# Substitutions in a minibinder against amicyanin

The target was amicyanin from Nocardiaceae.

Target sequence: MKALGLLAALSITLAATACSTSTTPAAPAEPAAENQVTVADRMFTPQSLTITAGETVTWVFADRAMAHNVVADDKSFRSELMQSGQFTHTFDTAGTYTYHCTPHPDMTATIIVEP

Starting binder sequence: MSEKEAKMLLREAVDLVDKLQMELADLGRVNRRDLRKARRILRRLRKEAGEEHQEWIEYFLKIANKIKRIVDAQ

Binding was never measured; every structure and outcome described here was computed.

## Round 1: asparagine in place of Gln21

With asparagine in place of Gln21, predicted binding deteriorated relative to the starting design, which remained the current lead. From the binder's first helix, glutamine had hydrogen-bonded to the backbone of target Ala65. Asparagine offers the same amide with less reach, but the variant could not be placed reliably, leaving the cause uncertain.

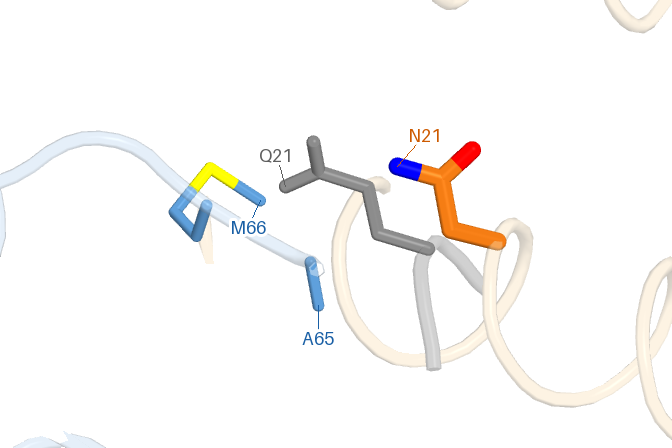
Asparagine (orange) in place of binder Gln21 (gray), with target Ala65 and Met66 (blue). Here and below, any dashes link polar atoms that lie close in one sampled model; only those that persist from model to model count as bonds in the text.

## Round 2: leucine in place of Ala25

Per the model, leucine in place of Ala25 probably enhanced recognition of the target, and this variant became the current lead. The first-helix alanine had only grazed target Arg64 and Ala65. Leucine rested against Arg64, presumably helping because its longer side chain could cover the nonpolar stem of the arginine.

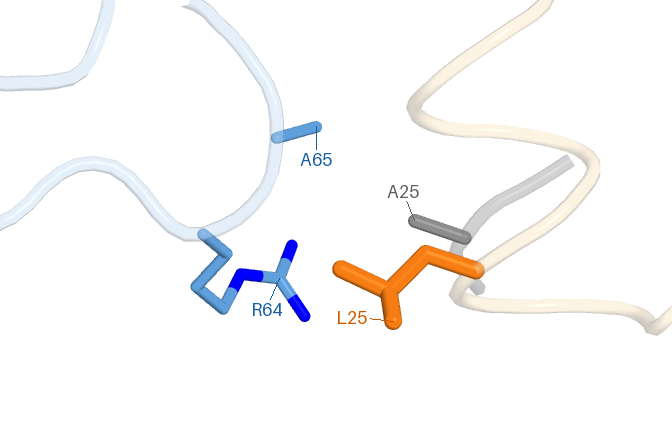
Leucine in place of binder Ala25, with target Arg64 and Ala65.

## Round 3: phenylalanine in place of Tyr59

Within the binder's third helix, phenylalanine in place of Tyr59 left predicted affinity about the same and was not adopted. The ring still lay against target Leu81 and now met Ala67, while binder Val14 settled onto target Pro103. The tyrosine hydroxyl appeared dispensable.

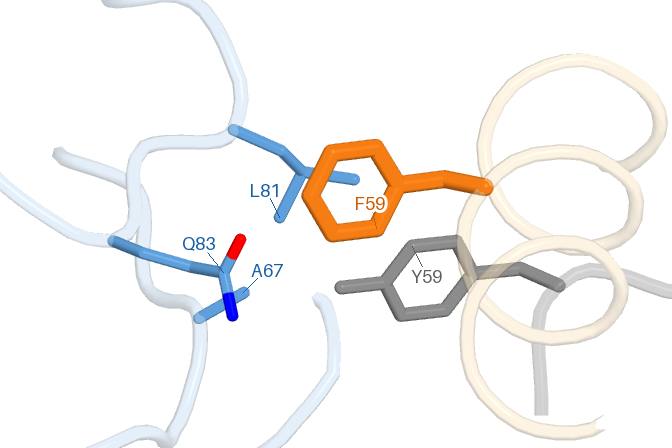
Phenylalanine in place of binder Tyr59, with target Ala67, Leu81 and Gln83.

## Round 4: serine in place of Asp15

The sequence containing serine in place of Asp15 was predicted to bind far more loosely than the current lead and was dropped. The first-helix aspartate had formed a salt bridge with target Arg42. No dependable complex emerged with serine, plausibly because a short, neutral side chain cannot supply that charge pairing.

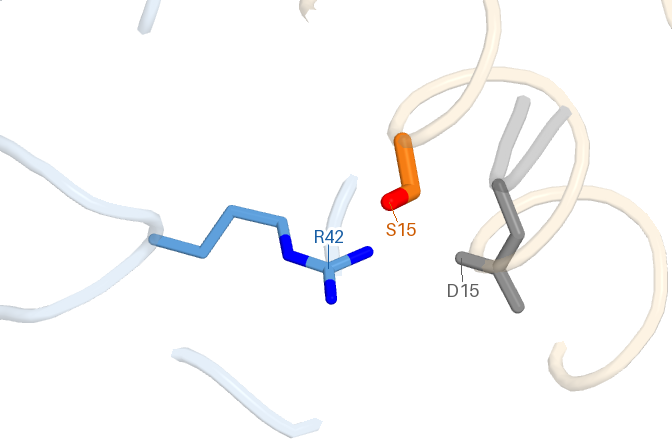
Serine in place of binder Asp15, with target Arg42.

## Round 5: serine, leucine and valine in place of Asp18, Trp56 and Tyr59

The variant with serine in place of Asp18, leucine in place of Trp56 and valine in place of Tyr59 was expected to associate much less readily, so the current lead stood. On the first helix, Asp18 had paired with target Arg42, leaned on Met66 and hydrogen-bonded to His104. On the third, Trp56 had covered target Leu81, Thr102 and Pro103, with Tyr59 also on Leu81. The binding position became uncertain, and no single substitution could be blamed.

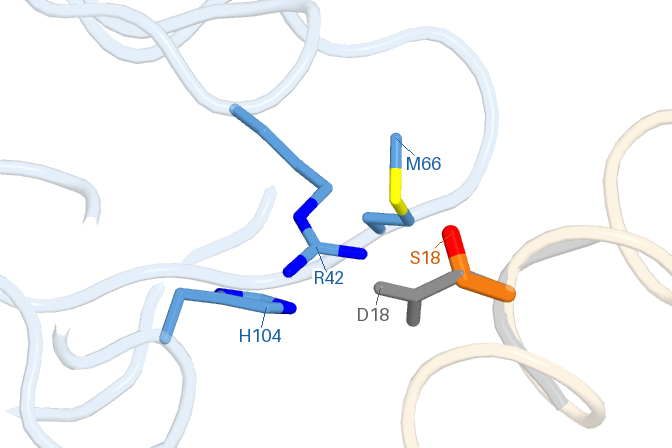
Serine in place of binder Asp18, overlaid on the earlier design's pose, with target Arg42, Met66 and His104.

## Round 6: arginine in place of Lys47

Arginine in place of Lys47 neither helped nor hurt predicted binding, and lysine was retained. Neither side chain made lasting contact with the target from this second-helix position, and the exchange preserved the positive charge.

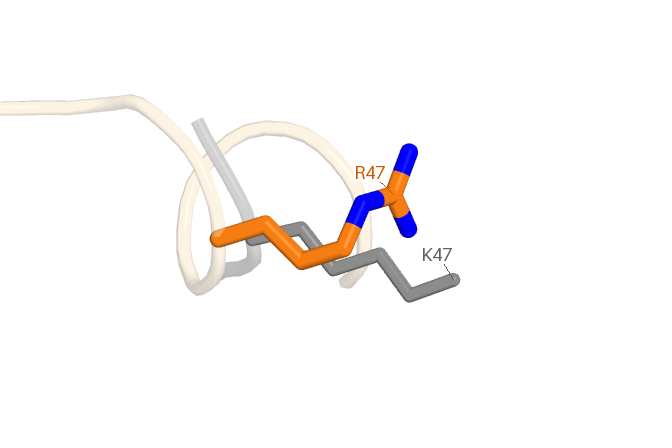
Arginine in place of binder Lys47, with no target residue near enough to draw.

## Round 7: threonine in place of Asp18

With threonine in place of Asp18, modelled binding deteriorated sharply, and the current lead was kept. The variant found no reliable position on the target. Threonine lacks the carboxylate that had engaged target Arg42 and His104 beside Met66, which suggested that a hydroxyl was a poor stand-in. Losing Asp18 alone might therefore have sufficed to explain round 5.

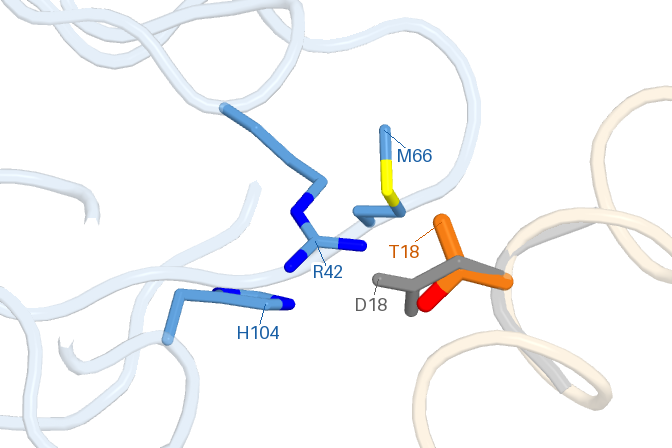
Threonine in place of binder Asp18, overlaid on the earlier design's pose, with target Arg42, Met66 and His104.

## Round 8: threonine in place of Val14

Per the model, threonine in place of Val14 probably impaired recognition severely, and it was discarded. The first-helix valine had only brushed target Pro103 and His104, yet its replacement left the complex poorly defined. Such light contact hardly explained the loss. Threonine has nearly the same shape, so the cost may have come from putting a hydroxyl in a sheltered spot.

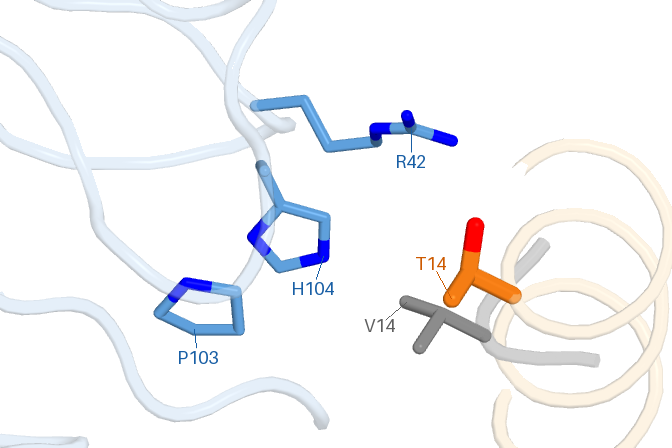
Threonine in place of binder Val14, with target Arg42, Pro103 and His104.

## Round 9: asparagine, valine and phenylalanine in place of Gln21, Trp56 and Tyr59

Together, asparagine in place of Gln21, valine in place of Trp56 and phenylalanine in place of Tyr59 greatly increased predicted affinity, and all entered the current lead. Asn21 kept the hydrogen bond to the backbone of target Ala65 and also nestled against that residue. Val56 gave up target Leu81 but held Thr102 and Pro103, while Phe59 covered Ala67 and Leu81. Elsewhere, binder Arg11 gained a salt bridge with target Asp106, and binder Val14 closed onto target Pro103 and His104.

Removing the bulky tryptophan may have let the helices seat better. Asn21 alone had been unfavorable and Phe59 alone neutral, but Val56 was never tried separately, so the gain belonged to the combination.

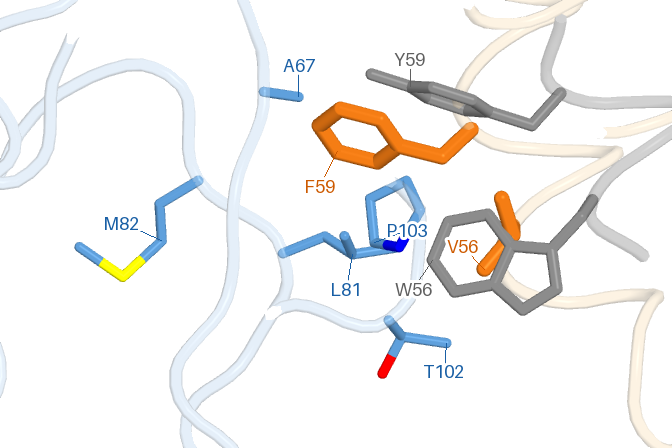
Valine and phenylalanine in place of binder Trp56 and Tyr59, with target Ala67, Leu81, Met82, Thr102 and Pro103.

## Round 10: lysine in place of Asn21

The sequence containing lysine in place of Asn21 was predicted to bind more tightly and became the current lead. Lysine preserved both the packing and the backbone hydrogen bond at target Ala65 and added a hydrogen bond to Gln83, although binder Val14 slipped off target His104. A longer side chain with a polar tip seemed to suit this site.

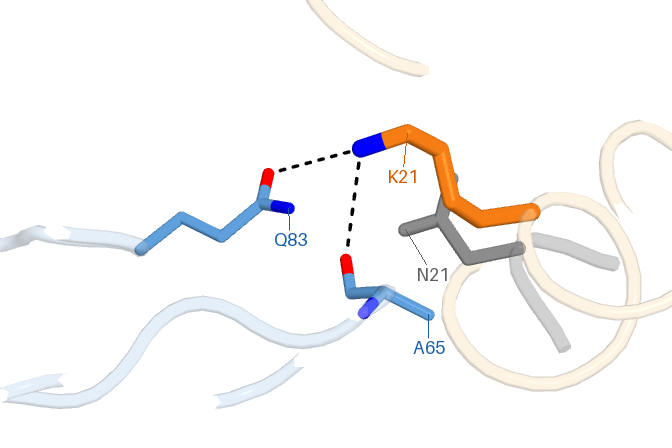
Lysine in place of binder Asn21, with target Ala65 and Gln83.

## Round 11: asparagine, leucine and tyrosine in place of Asp26, Phe59 and Phe60

With asparagine in place of Asp26, leucine in place of Phe59 and tyrosine in place of Phe60, the binder was expected to associate much less readily, and none was kept. Neutral Asn26, on the first helix, lost the salt bridge with target Arg64. Leu59 held target Leu81 but not Ala67, while Tyr60 stayed on Pro103 as phenylalanine had. Binder Met22 gained contact with target Ala65, but binder Lys21 let go of target Gln83. Both the missing charge and the missing ring were plausible causes.

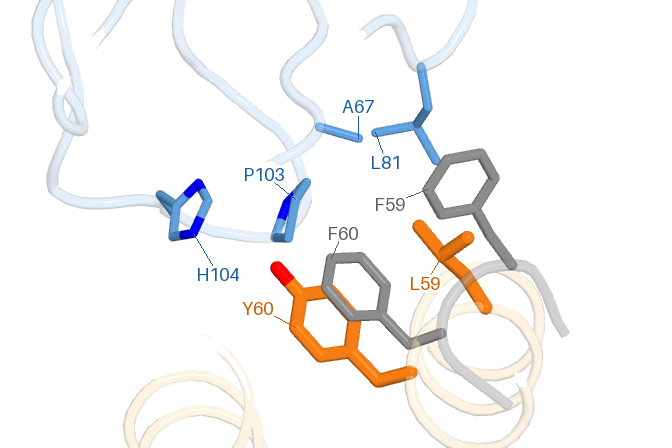
Leucine and tyrosine in place of binder Phe59 and Phe60, with target Ala67, Leu81, Pro103 and His104.

## Round 12: glutamate, lysine and tyrosine in place of Met22, Glu55 and Phe59

Glutamate in place of Met22, lysine in place of Glu55 and tyrosine in place of Phe59 hurt predicted binding badly, leaving the current lead unchanged. From the third helix, Glu55 had paired with target Arg78 and rested on Leu81; lysine did neither. Position 22 remained at the fringe of the interface, Tyr59 kept the ring's contacts, and binder Val14 regained target His104. Charge reversal beside the arginine was the likeliest cause, though it was not isolated.

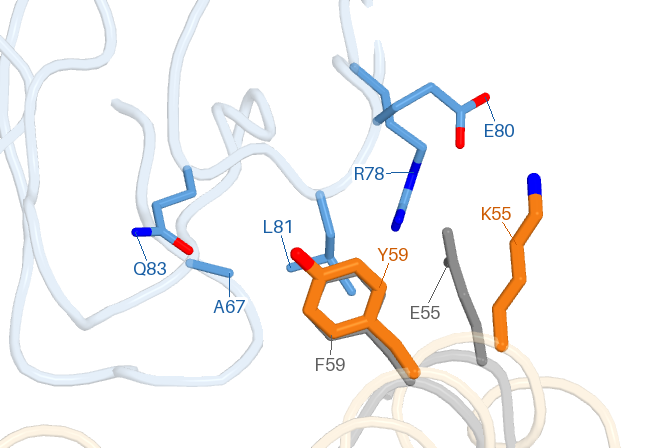
Tyrosine and lysine in place of binder Phe59 and Glu55, with target Ala67, Arg78, Glu80, Leu81 and Gln83.

## Round 13: methionine in place of Phe59

With methionine in place of Phe59, computed binding deteriorated steeply, so phenylalanine stayed. Methionine reached target Leu81 but not Ala67. Farther away, binder Lys21 and Asp26 lost their links to target Gln83 and Arg64, respectively. A rigid aromatic ring here may have steadied the whole binder in a way that a flexible chain could not.

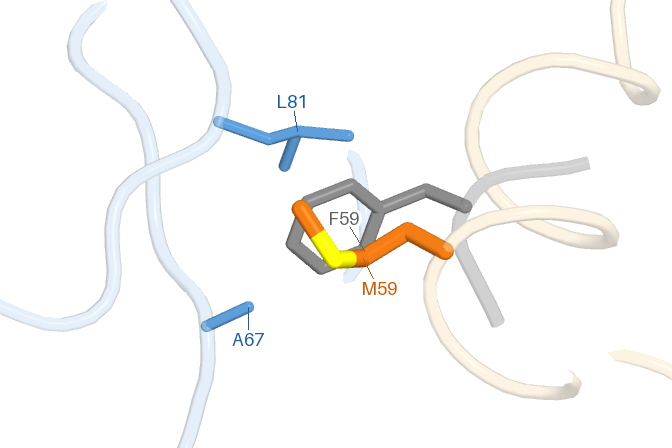
Methionine in place of binder Phe59, with target Ala67 and Leu81.

## Round 14: glutamine in place of Lys21

Per the model, glutamine in place of Lys21 probably left recognition intact, and the current lead kept lysine. Glutamine maintained the interactions with target Ala65 but not the hydrogen bond to Gln83. Binder Leu25 left target Ala65, while binder Met22, Phe59 and Phe60 picked up target Met66, Gln83 and Ala67, respectively. These shifts may have balanced out; neither the positive charge nor the bond to Gln83 appeared essential.

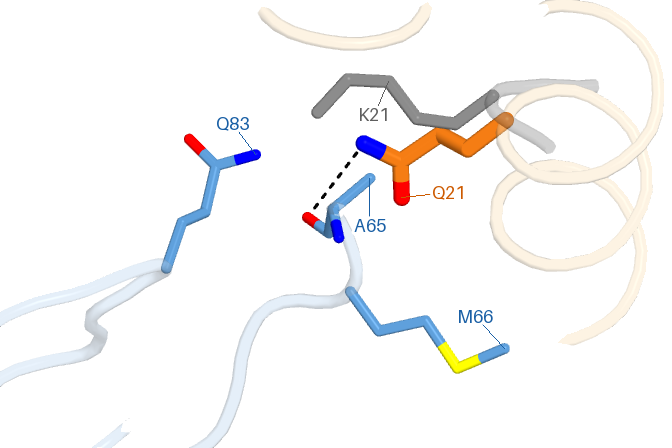
Glutamine in place of binder Lys21, with target Ala65, Met66 and Gln83.

## Round 15: glycine, arginine and threonine in place of Asp18, Lys21 and Asp26

Within the first helix, glycine in place of Asp18, arginine in place of Lys21 and threonine in place of Asp26 greatly decreased predicted affinity and were set aside. No trustworthy complex was obtained. The acidic partners of target Arg42 and Arg64 had been removed together, and glycine tends to loosen helices. The result fitted the earlier sensitivity of Asp18 and said little about Arg21 itself.

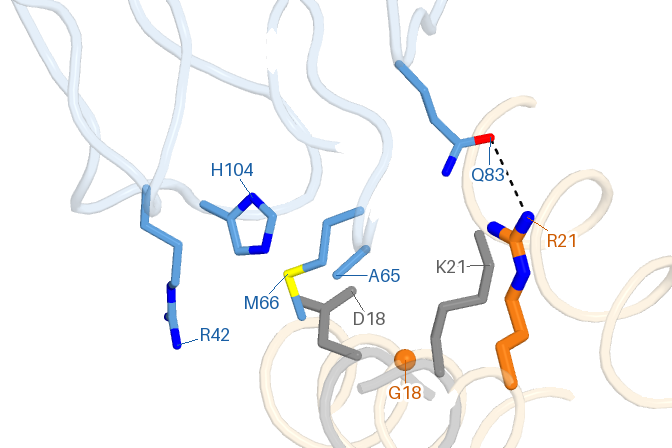
Arginine and glycine in place of binder Lys21 and Asp18, with target Arg42, Ala65, Met66, Gln83 and His104.

## Round 16: proline in place of Val56

The sequence containing proline in place of Val56 was predicted to bind far more loosely and went no further. Proline kept contact with target Thr102 but lost Pro103. Lacking a backbone amide hydrogen, it may also have distorted the third helix, which carried binder Glu55, Phe59 and Phe60.

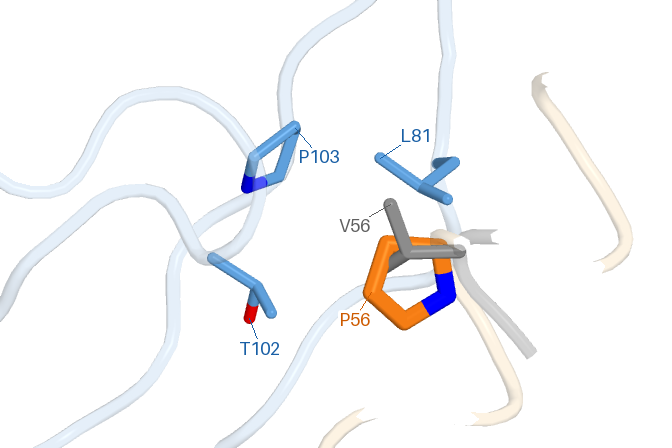
Proline in place of binder Val56, with target Leu81, Thr102 and Pro103.

## Round 17: threonine, asparagine and tyrosine in place of Asp15, Asp26 and Glu55

The variant with threonine in place of Asp15, asparagine in place of Asp26 and tyrosine in place of Glu55 was expected to associate less readily and did not displace the current lead. The salt bridges from these positions to target Arg42, Arg64 and Arg78 disappeared, and binder Val56 lost target Pro103. However, Tyr55 hydrogen-bonded to target Glu80 and the backbone of Leu81 while still lying against Leu81, and binder Met22 met target Ala65. These additions may have softened the loss.

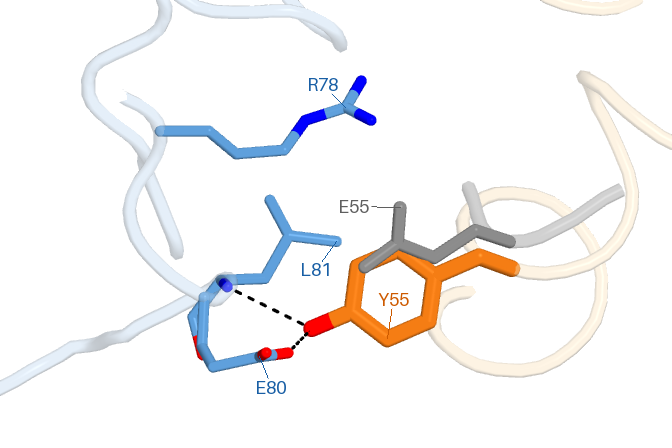
Tyrosine in place of binder Glu55, with target Arg78, Glu80 and Leu81.

## Round 18: phenylalanine in place of Val56

Phenylalanine in place of Val56 hurt predicted binding severely, and valine was retained. The ring touched target Leu81 as well as Thr102 and Pro103, just as the original tryptophan had, so the contacts alone did not explain the decline. Its bulk may have prevented a close fit.

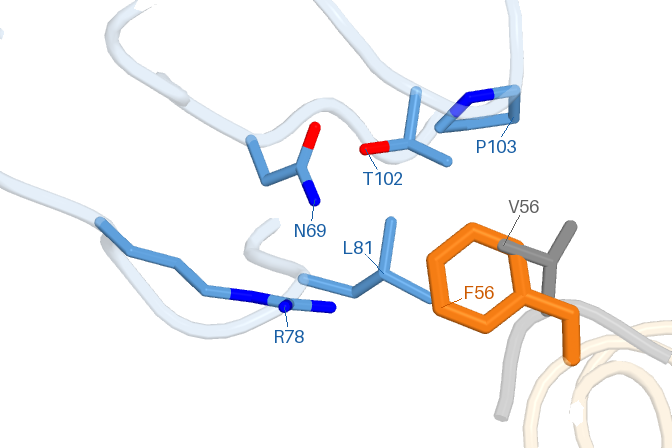
Phenylalanine in place of binder Val56, with target Asn69, Arg78, Leu81, Thr102 and Pro103.

## The resulting design

The best design came from round 10 and was predicted to bind far better than the starting binder, with a confidently modelled interface. It carried lysine in place of Gln21, leucine in place of Ala25, valine in place of Trp56 and phenylalanine in place of Tyr59.

Final binder sequence: MSEKEAKMLLREAVDLVDKLKMELLDLGRVNRRDLRKARRILRRLRKEAGEEHQEVIEFFLKIANKIKRIVDAQ

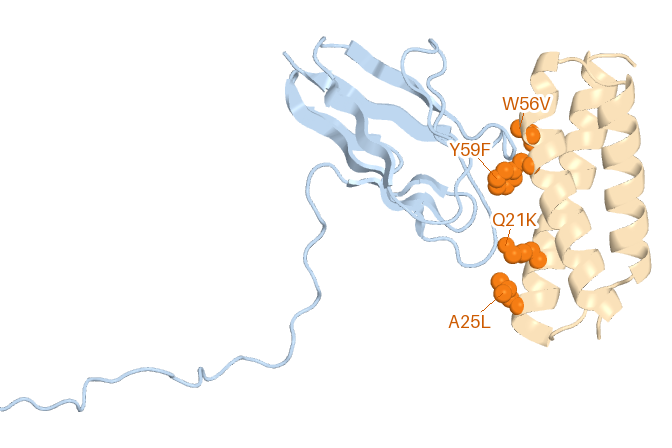
The whole final complex, with the target pale blue, the binder pale orange and side chains that differ from the start as orange spheres.

## What the predictions favored against amicyanin

The predictions favored a binder whose first and third helices met the target's loops with complementary charges and closely fitted nonpolar side chains. Binder Asp15 and Asp18, facing target Arg42, had the clearest support, since a small neutral replacement for either was very costly. Acidic residues at binder positions 26 and 55 paired with target Arg64 and Arg78, though these were only changed alongside other substitutions. Binder Arg11 complemented target Asp106 but was never varied.

Around target Pro103, the preferred binder had nonpolar valine at position 14, compact valine at 56 and phenylalanine at 60, the last never tested alone. Position 59 favored an aromatic ring across target Ala67 and Leu81. Near target Arg64 and Ala65, leucine suited binder position 25, while lysine or glutamine at 21 could reach the target backbone.

The changes to avoid were removing the acids facing Arg42, adding a hydroxyl at binder position 14, placing proline or a bulky ring at 56, giving up the ring at 59 and, less certainly, setting a positive charge opposite target Arg78.